# Antibody Fv substitutions against a DUF732 domain

A tyrosine on a helix of the target, flanked by nonpolar side chains and within reach of both antibody chains, is the landmark of this binding site. The target is a DUF732 domain-containing protein from Geodermatophilus sabuli, and the binder is an antibody Fv. All structures and effects on binding described here are computed, and none is measured.

Target sequence: MPIPAPGQTEAEARDEAYLRILAQRPNLSTDATRLFDLADVTCRGFVTGGTGEDVAADLLDRGLSGADASFVAALATYAYCPLFFEDVVYL

Starting design: VH: EVQLQQSGTVLARPGTSVKMSCKASGYTFTSYLIHWVKQRPGQGLEWIGSINPKNGKTNYKQKFKGKAKLTAVTSASTAYMEVNSLTNEDSAVYYCTRDMTLDGVSYWGQGTLVTVSA VL: DIQMTQTTSSLSASLGDRVTIGCRASQDVGNFLNWYQQKPDGAVRLLIYYASNLASGVPSRFSGSGSGTHFSLTISNLEQEDIGTYFCHQLLRRPQTFGSGTKLEIK

The predicted pose of the binder on its target:
């Protein structure tokens, strides 16, 4: 988890880093609600037993390019469900 | 405070096995992967593999499949690595590490030195 | 496997110098690249995560840059405590791989 600034929780620091890094990709939405929803889709997919292929398909169905789907899955697992980081497939 | 405390130095004979431990504290053991890394004297770092301590799933670098065995005991918050059929090439320091996240912090055990000699 | 290449195996510099250590990946790793310092006693410390973000507690004289296949670690205003070996590390694709390291000595 990111080391929080004074007055910032670990969760807030992690959320801030997630959004900041995704903002560097020009084709992704900058809407935080949508970006967190993509992380939720990714992590729920794995937690409920989905494969990396299942998660990738869900992200593609939500309109992401293959490159963005792979990047979002990698970053979301790295941030929010790190047990599954190595299950991510790269398109 | 997160800590990974590894077991002590091992002096071993060729052809035997060694099992080393990595005891985790300060975080939820089952929420993060544990990785193992080898470093021969004066050389670089080599990833061995990882274990998901929640379900026991492992991934190994190909050269270590059948050579290293990763396990975890959740009730003891401890990961283990066993290296079999020891040779001089297995003489190294072995590190355990907790999976990397966006927290800007890395947790490494202090290393376990294994020396294999006749 | 993704090979991580650090062409400089050792370098010697003076206190106060600016040094740059390079790292090249054989395949695109995006920004999933970390830099580590290993002290002479073996202790390993994260310096830079996700290519360019300063790790907690690391002095601001350390910086990282690059993406994809070409990465750099820069140390400005070199201090005595910076002695050690610096490794790049990609974690995007299994197996995770490390560069061979660059040993930094202070003359």
């Amino acid at each position: 988890m990111p080391i929080p600034a004074p007055g910032q929780t670990e969760a807030e620091a992690r959320d801030e880093a997630y959004l900041r890094i995704l903002a560097q990709r020009p084709n992704l939405s900058t809407d935080a609600t949508r970006l967190f929803d993509l992380a939720d889709v990714t992590c729920r997919g794995f937690v409920t037993g989905g494969t990396g292929e299942d998660v990738a398909a869900d992200l593609l169905d939500r309109g992401l390019s293959g490159a963005d789907a792979s990047f979002v899955a990698a970053l979301a697992t790295y941030a929010y469900c790190p047990l599954f980081f190595e299950d991510v497939v790269y398109l | 405070e997160v800590q990974l405390q590894q077991s002590g130095t091992v002096l071993a004979r060729p052809g035997t096995s060694v099992k080393m431990s990595c005891k985790a504290s300060g975080y939820t053991f089952t929420s993060y992967l544990i990785h193992w890394v080898k470093q021969r004297p004066g050389q670089g770092l080599e990833w061995i593999g990882s274990i998901n301590p929640k379900n026991g799933k492992t991934n190994y670098k190909q050269k270590f499949k059948g050579k290293a065995k990763l396990t975890a005991v959740t009730s003891a918050s401890t990961a283990y690595m066993e290296v079999n059929s020891l040779t001089n090439e297995d003489s190294a320091v072995y590190y355990c590490t907790r999976d990397m996240t966006l927290d800007g912090v890395s947790y490494w055990g202090q290393g376990t030195l294994v020396t294999v000699s006749a | 496997d993704i090979q991580m290449t650090q062409t400089t195996s050792s370098l010697s510099a003076s206190l106060g110098d600016r040094v740059t250590i390079g790292c090249r990946a054989s395949q695109d790793v995006g920004n999933f690249l970390n830099w580590y310092q290993q002290k002479p006693d073996g202790a390993v410390r994260l310096l830079i995560y996700y290519a360019s973000n300063l790790a907690s507690g690391v002095p601001s004289r350390f910086s990282g840059s690059g993406s994809g296949t070409h990465f750099s670690l820069t140390i400005s205003n070199l201090e005595q405590e910076d002695i050690g070996t610096y490794f790049c590390h990609q974690l995007l694709r299994r197996p995770q791989t490390f560069g061979s390291g660059t040993k930094l000595e202070i003359k």

The prefixes H: and L: mark the binder's heavy and light chains, and unprefixed residues belong to the target. Numbering is sequential along each chain, following no antibody scheme.

The tyrosine, Y78, initially meets H:M100, H:L102, L:F32 and L:L91. Around it lie I21, F71, A74, L75 and F85, while P82, L83 and the acidic E86 and D87 continue the site. Each candidate is made from, and compared with, the best design so far.

## 1. H:L102R and L:R94P

H:L102, in CDR-H3, nestles among A17, Y18, I21, L75, Y78 and A79. L:R94, in CDR-L3, rests against E86 and hydrogen-bonds to its backbone. With arginine and proline in their respective places, the candidate underperforms by a wide margin in silico and is dropped.

No reliable complex emerges. A charge in a nonpolar pocket and the loss of a hydrogen-bond donor could each be costly, but their effects cannot be separated.

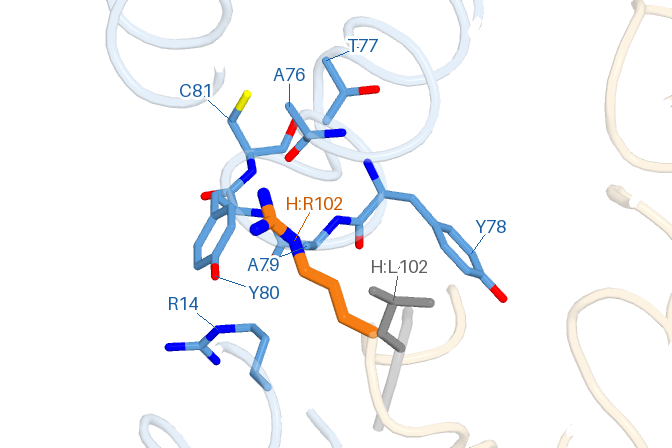
H:L102R, laid onto the earlier design's pose, is shown near R14, Y78 and A79, with the old side chain gray, the new one orange and target residues blue. The close-ups each come from a single predicted structure, whose polar contacts are dashed; the text counts only contacts that most of the models share.

## 2. H:V105I

This substitution adds a carbon to a CDR-H3 valine that has no persistent target contact. It is predicted to be harmful, and valine stays.

The placement of the Fv becomes uncertain. Contacts do not explain why, although extra bulk might disturb the loop's own packing.

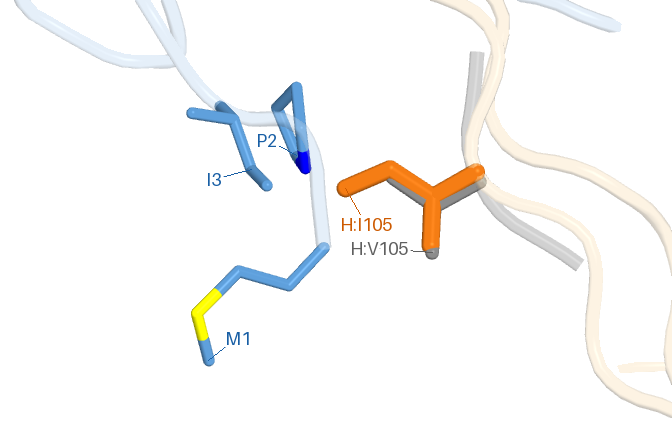
H:V105I is shown with M1, P2 and I3.

## 3. L:F32V

Valine replaces the CDR-L1 phenylalanine that lies against A74, L75, Y78 and F85. The candidate is predicted to bind far more weakly and is discarded.

Its binding geometry is unresolved. Valine is also nonpolar, but is probably too short to span the surface that the ring covers.

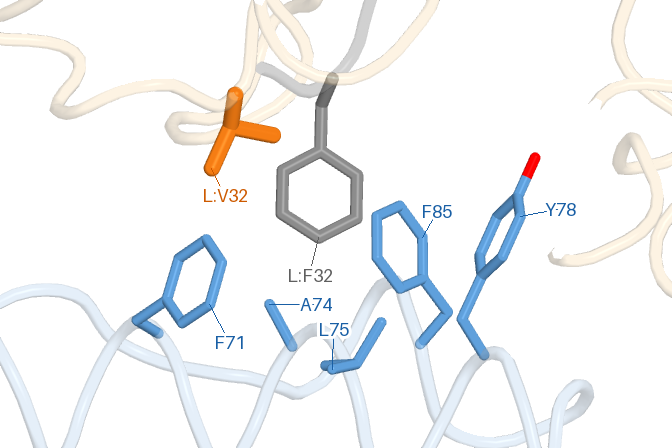
L:F32V is shown with F71, A74, L75, Y78 and F85.

## 4. L:N53L

L:N53, in CDR-L2, hydrogen-bonds to R20, and here becomes a leucine of similar size. The candidate outperforms the starting design in silico and becomes the best design so far.

Leucine only grazes P2 and R20, while H:L102 gains a backbone-to-backbone hydrogen bond with Y78. The benefit may therefore be indirect, through better seating of CDR-H3. The bond to R20 appears dispensable, as bonds that compete with water often are.

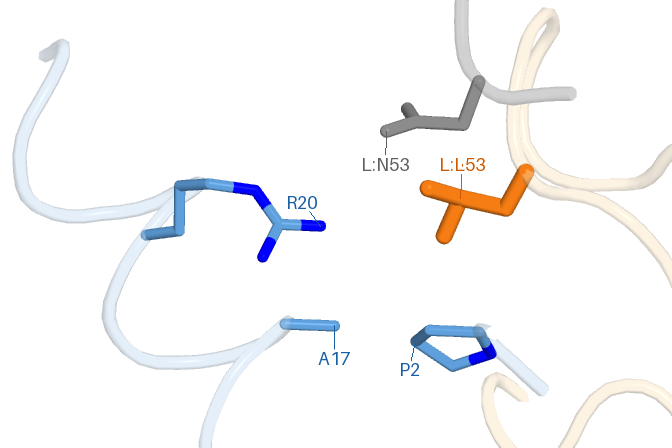
L:N53L is shown with P2, A17 and R20.

## 5. L:Y49R

The framework residue L:Y49 leans on M1 and hydrogen-bonds to its backbone. Arginine here is predicted to be very harmful and is not retained.

The model finds no dependable arrangement of the partners. A long, charged side chain may be hard to accommodate beside the target's nonpolar N-terminal residues and Y78.

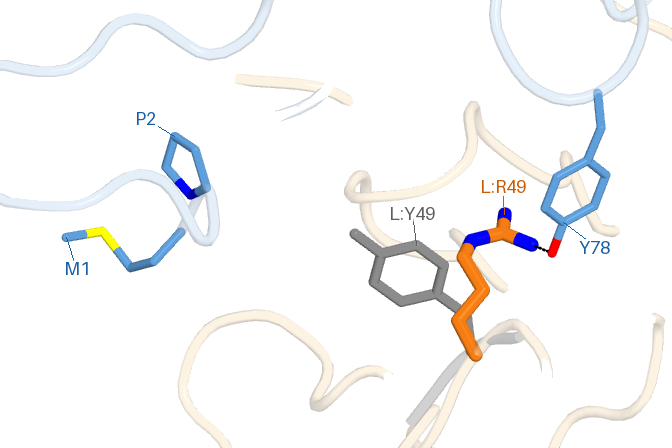
L:Y49R is shown with M1, P2 and Y78.

## 6. L:L54R

Arginine is next placed in CDR-L2, at a leucine that touches I3. The substitution is predicted to be harmless but brings no gain, so leucine remains.

Arginine also touches I3. Its aliphatic stem can plausibly stand in for leucine at this peripheral position, leaving the charge in solvent.

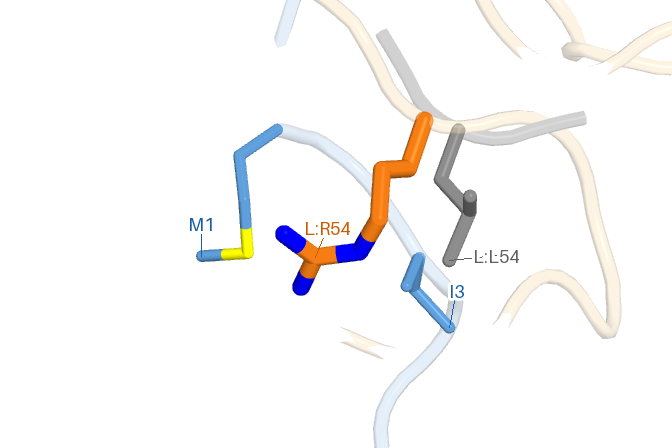
L:L54R is shown with M1 and I3.

## 7. L:Y50I

L:Y50, in CDR-L2, covers I21 and L75. With isoleucine instead, the candidate performs about equally in silico, and the best design so far is unchanged.

Isoleucine keeps I21 and trades L75 for Y78. L:F32 picks up F71 and L75, while H:L102 loses I21. The nonpolar contacts seem to be redistributed at little cost, suggesting that the ring is not essential.

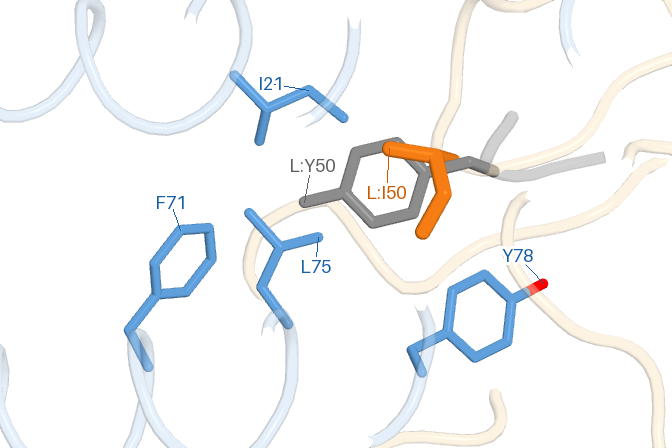
L:Y50I is shown with I21, F71, L75 and Y78.

## 8. H:L33N and H:G104Y

Asparagine replaces H:L33, which contacts L83 and E86 from CDR-H1. Tyrosine replaces H:G104, which just brushes M1 from CDR-H3. Together they are predicted to weaken binding, and the pair is set aside.

H:N33 touches L83 and hydrogen-bonds to its backbone. H:Y104 meets P4 and E10, hydrogen-bonding to the latter, and H:D99 reaches P82. These added contacts do not account for the decline. Losing glycine might strain the loop, but this candidate cannot assign the cost to either substitution.

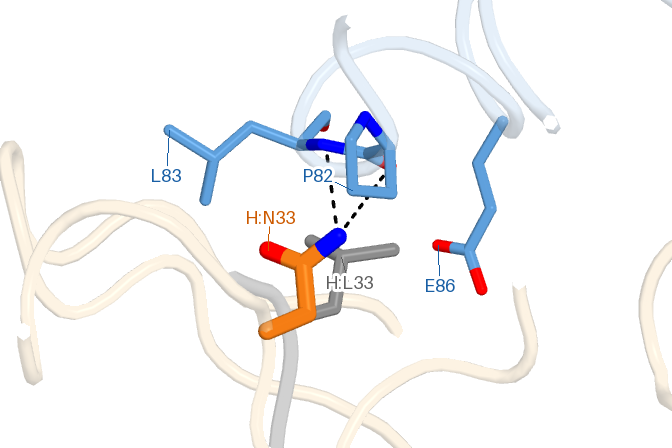
H:L33N is shown with P82, L83 and E86.

## 9. L:L92Y

L:L92, in CDR-L3, sits against Y90 and is exchanged for tyrosine. Much weaker binding is predicted, so leucine is kept.

The complex cannot be modelled with confidence. Although aromatic rings can stack, the larger and stiffer side chain may lack room beside Y90.

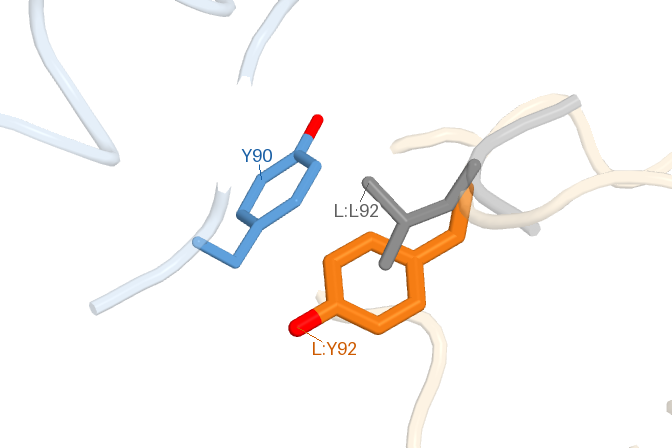
L:L92Y is shown with Y90, the variant laid onto the earlier design's pose.

## 10. H:T101E

H:T101, in CDR-H3, touches P82 and forms a backbone hydrogen bond to Y78. The glutamate candidate underperforms severely in silico and goes no further.

No trustworthy pose is obtained. A carboxylate probably sheds water poorly against this nonpolar stretch, and the longer side chain could displace the backbone.

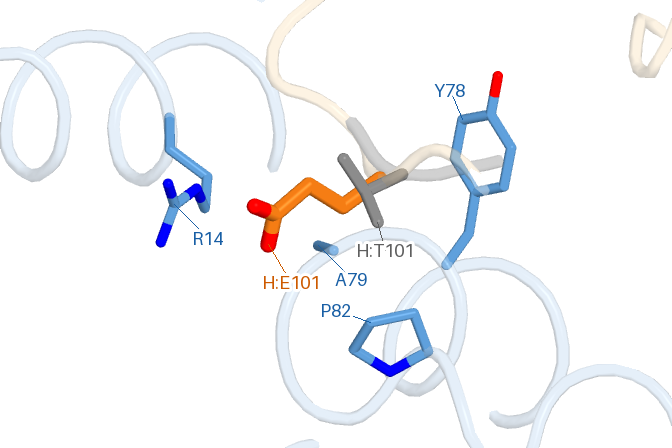
H:T101E is shown with R14, Y78, A79 and P82.

## 11. H:S50F

Phenylalanine replaces the CDR-H2 serine that hydrogen-bonds to E86. This is predicted to be highly harmful, and serine is preserved.

The Fv has no well-defined position on the target. The ring cannot supply the hydrogen bond and likely crowds the space that receives the E86 carboxylate.

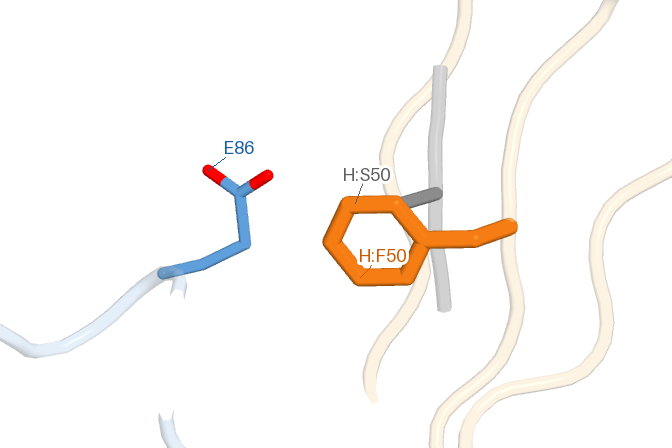
H:S50F is shown with E86.

## 12. L:F32Y

This substitution adds a hydroxyl to L:F32, which now contacts A74, Y78 and F85. The candidate is predicted to bind much more weakly and is rejected.

As with valine, the pose is unreliable. Both results suggest a closely fitted nonpolar site, which valine underfills and which offers a hydroxyl neither room nor a partner.

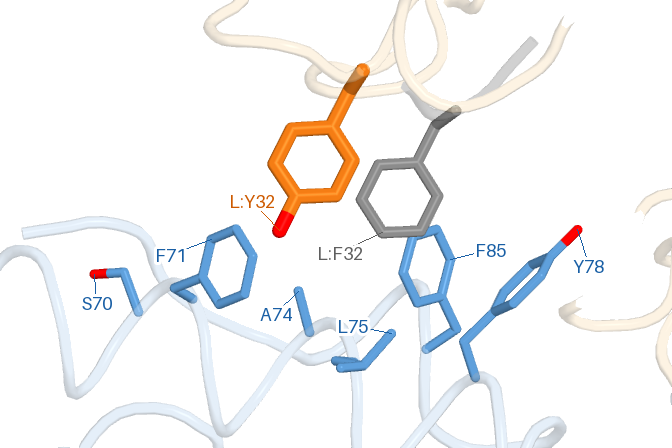
L:F32Y is shown with S70, F71, A74, L75, Y78 and F85.

## 13. L:G30S

Serine replaces a CDR-L1 glycine that makes no lasting contact with the target. The substitution is predicted to be helpful and joins L:N53L in the best design so far.

L:S30 touches F71. L:F32 gains L75 as L:Y50 releases it, and H:L102 gains R14 while losing I21. A small side chain may fill a gap beside F71, or steady the loop by restricting its backbone.

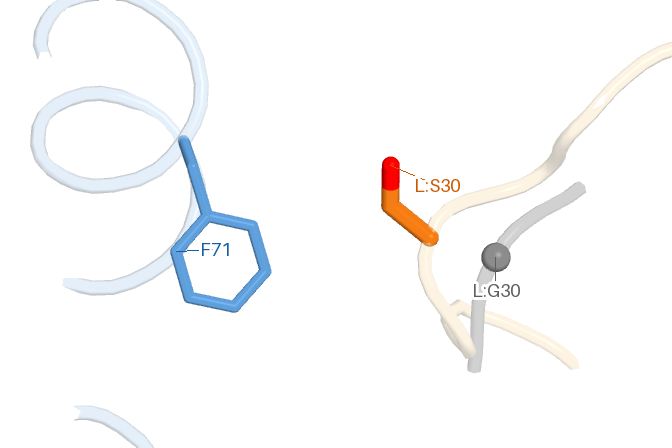
L:G30S is shown with F71.

## 14. H:D103S

H:D103, in CDR-H3, shares a backbone-to-backbone hydrogen bond with M1. Changing it to serine leaves predicted binding essentially level, and aspartate stays.

Serine has only a glancing contact with E10, and H:L102 regains I21. Neither the negative charge nor the link to M1 appears to contribute much.

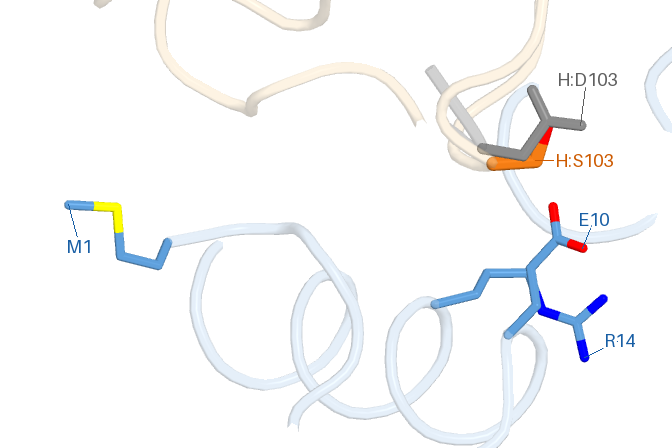
H:D103S is shown with M1, E10 and R14.

## 15. L:Y50W

L:Y50, at this stage touching only I21, is enlarged to tryptophan. The candidate underperforms in silico, so tyrosine is retained.

Tryptophan spreads across I21, F71, L75 and Y78. However, L:S30 loses F71, L:F32 loses L75, and the backbone bond between H:L102 and Y78 disappears. Since the smaller isoleucine is tolerated, the likely problem is bulk that displaces neighbouring contacts.

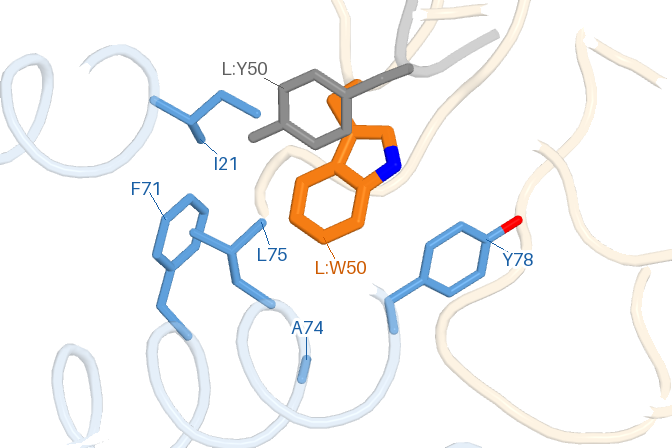
L:Y50W is shown with I21, F71, A74, L75 and Y78.

## 16. H:L33N and L:Y49N

Asparagine replaces both H:L33, now touching E86, and L:Y49, which contacts M1 and P2 and hydrogen-bonds to the M1 backbone. The candidate is predicted to bind more tightly, and both substitutions are carried forward.

H:N33 again touches L83 and hydrogen-bonds to its backbone, and H:D99 again reaches P82. L:N49 contacts and hydrogen-bonds to Y78. L:Y50 recovers L75, while L:S30 loses F71 and L:F32 loses L75.

Unlike arginine, a short neutral amide at L:49 may fit well beside Y78. Neither substitution is tested alone, however, and H:L33N also occurs in the underperforming candidate 8, so the credit belongs to the pair.

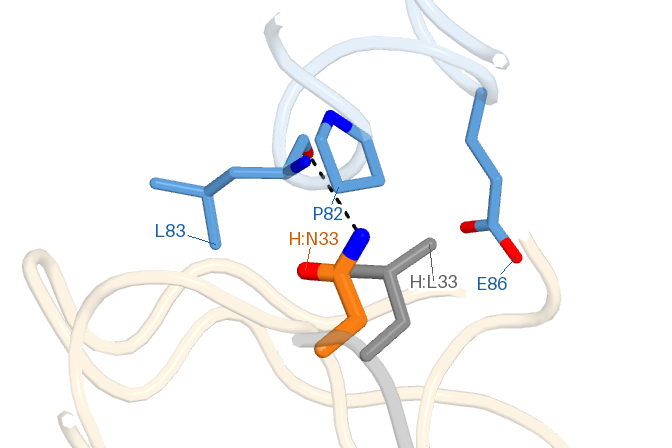
H:L33N is shown with P82, L83 and E86.

## The resulting design

Candidate 16 is the overall best, carrying H:L33N, L:G30S, L:Y49N and L:N53L. Its interface is modelled with confidence, and it is predicted to bind far more tightly than the starting design.

Final design: VH: EVQLQQSGTVLARPGTSVKMSCKASGYTFTSYNIHWVKQRPGQGLEWIGSINPKNGKTNYKQKFKGKAKLTAVTSASTAYMEVNSLTNEDSAVYYCTRDMTLDGVSYWGQGTLVTVSA VL: DIQMTQTTSSLSASLGDRVTIGCRASQDVSNFLNWYQQKPDGAVRLLINYASLLASGVPSRFSGSGSGTHFSLTISNLEQEDIGTYFCHQLLRRPQTFGSGTKLEIK

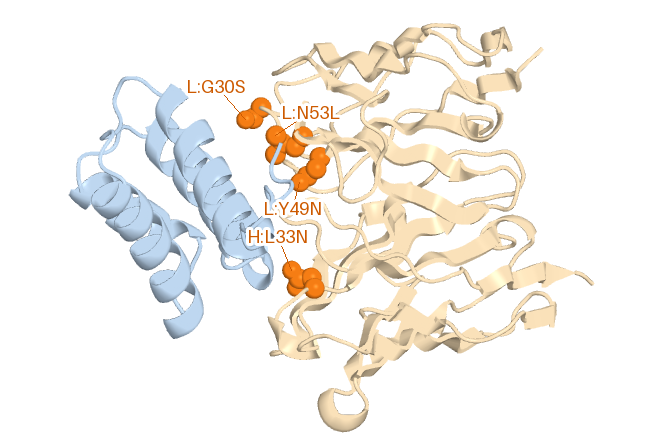
The whole final complex is shown with the target pale blue, the binder pale orange and side chains that differ from the start as orange spheres.

## What the predictions favor

The predictions favor a snug, largely nonpolar enclosure of Y78 by H:M100, H:L102, L:F32 and L:L91, with backbone hydrogen bonds from H:T101 and H:L102. Phenylalanine is strongly preferred at L:32, threonine at H:101 and leucine at L:92, beside Y90. Leucine also appears well suited to the pocket at H:102, though its replacement is tested only in a pair.

The acidic end of the site calls for polar partners: a small donor at H:50, together with H:N59 and L:R94, for E86, and the positive H:K57 for D87. Asparagines at H:33 and L:49 are favored jointly, bonding to the L83 backbone and to Y78. At the rim, serine at L:30 and leucine at L:53 each improve predicted binding, despite little direct contact in the final model. L:54 and H:103 tolerate a change of charge, and L:50 accepts isoleucine as well as tyrosine.

The predictions argue against charge near Y78, as with H:T101E and L:Y49R, and against shrinking or hydroxylating L:F32. They also disfavor added bulk at H:50, H:105, L:50 and L:92. On this target, additional contacts do not by themselves improve predicted binding, and the favored changes preserve the close fit around Y78.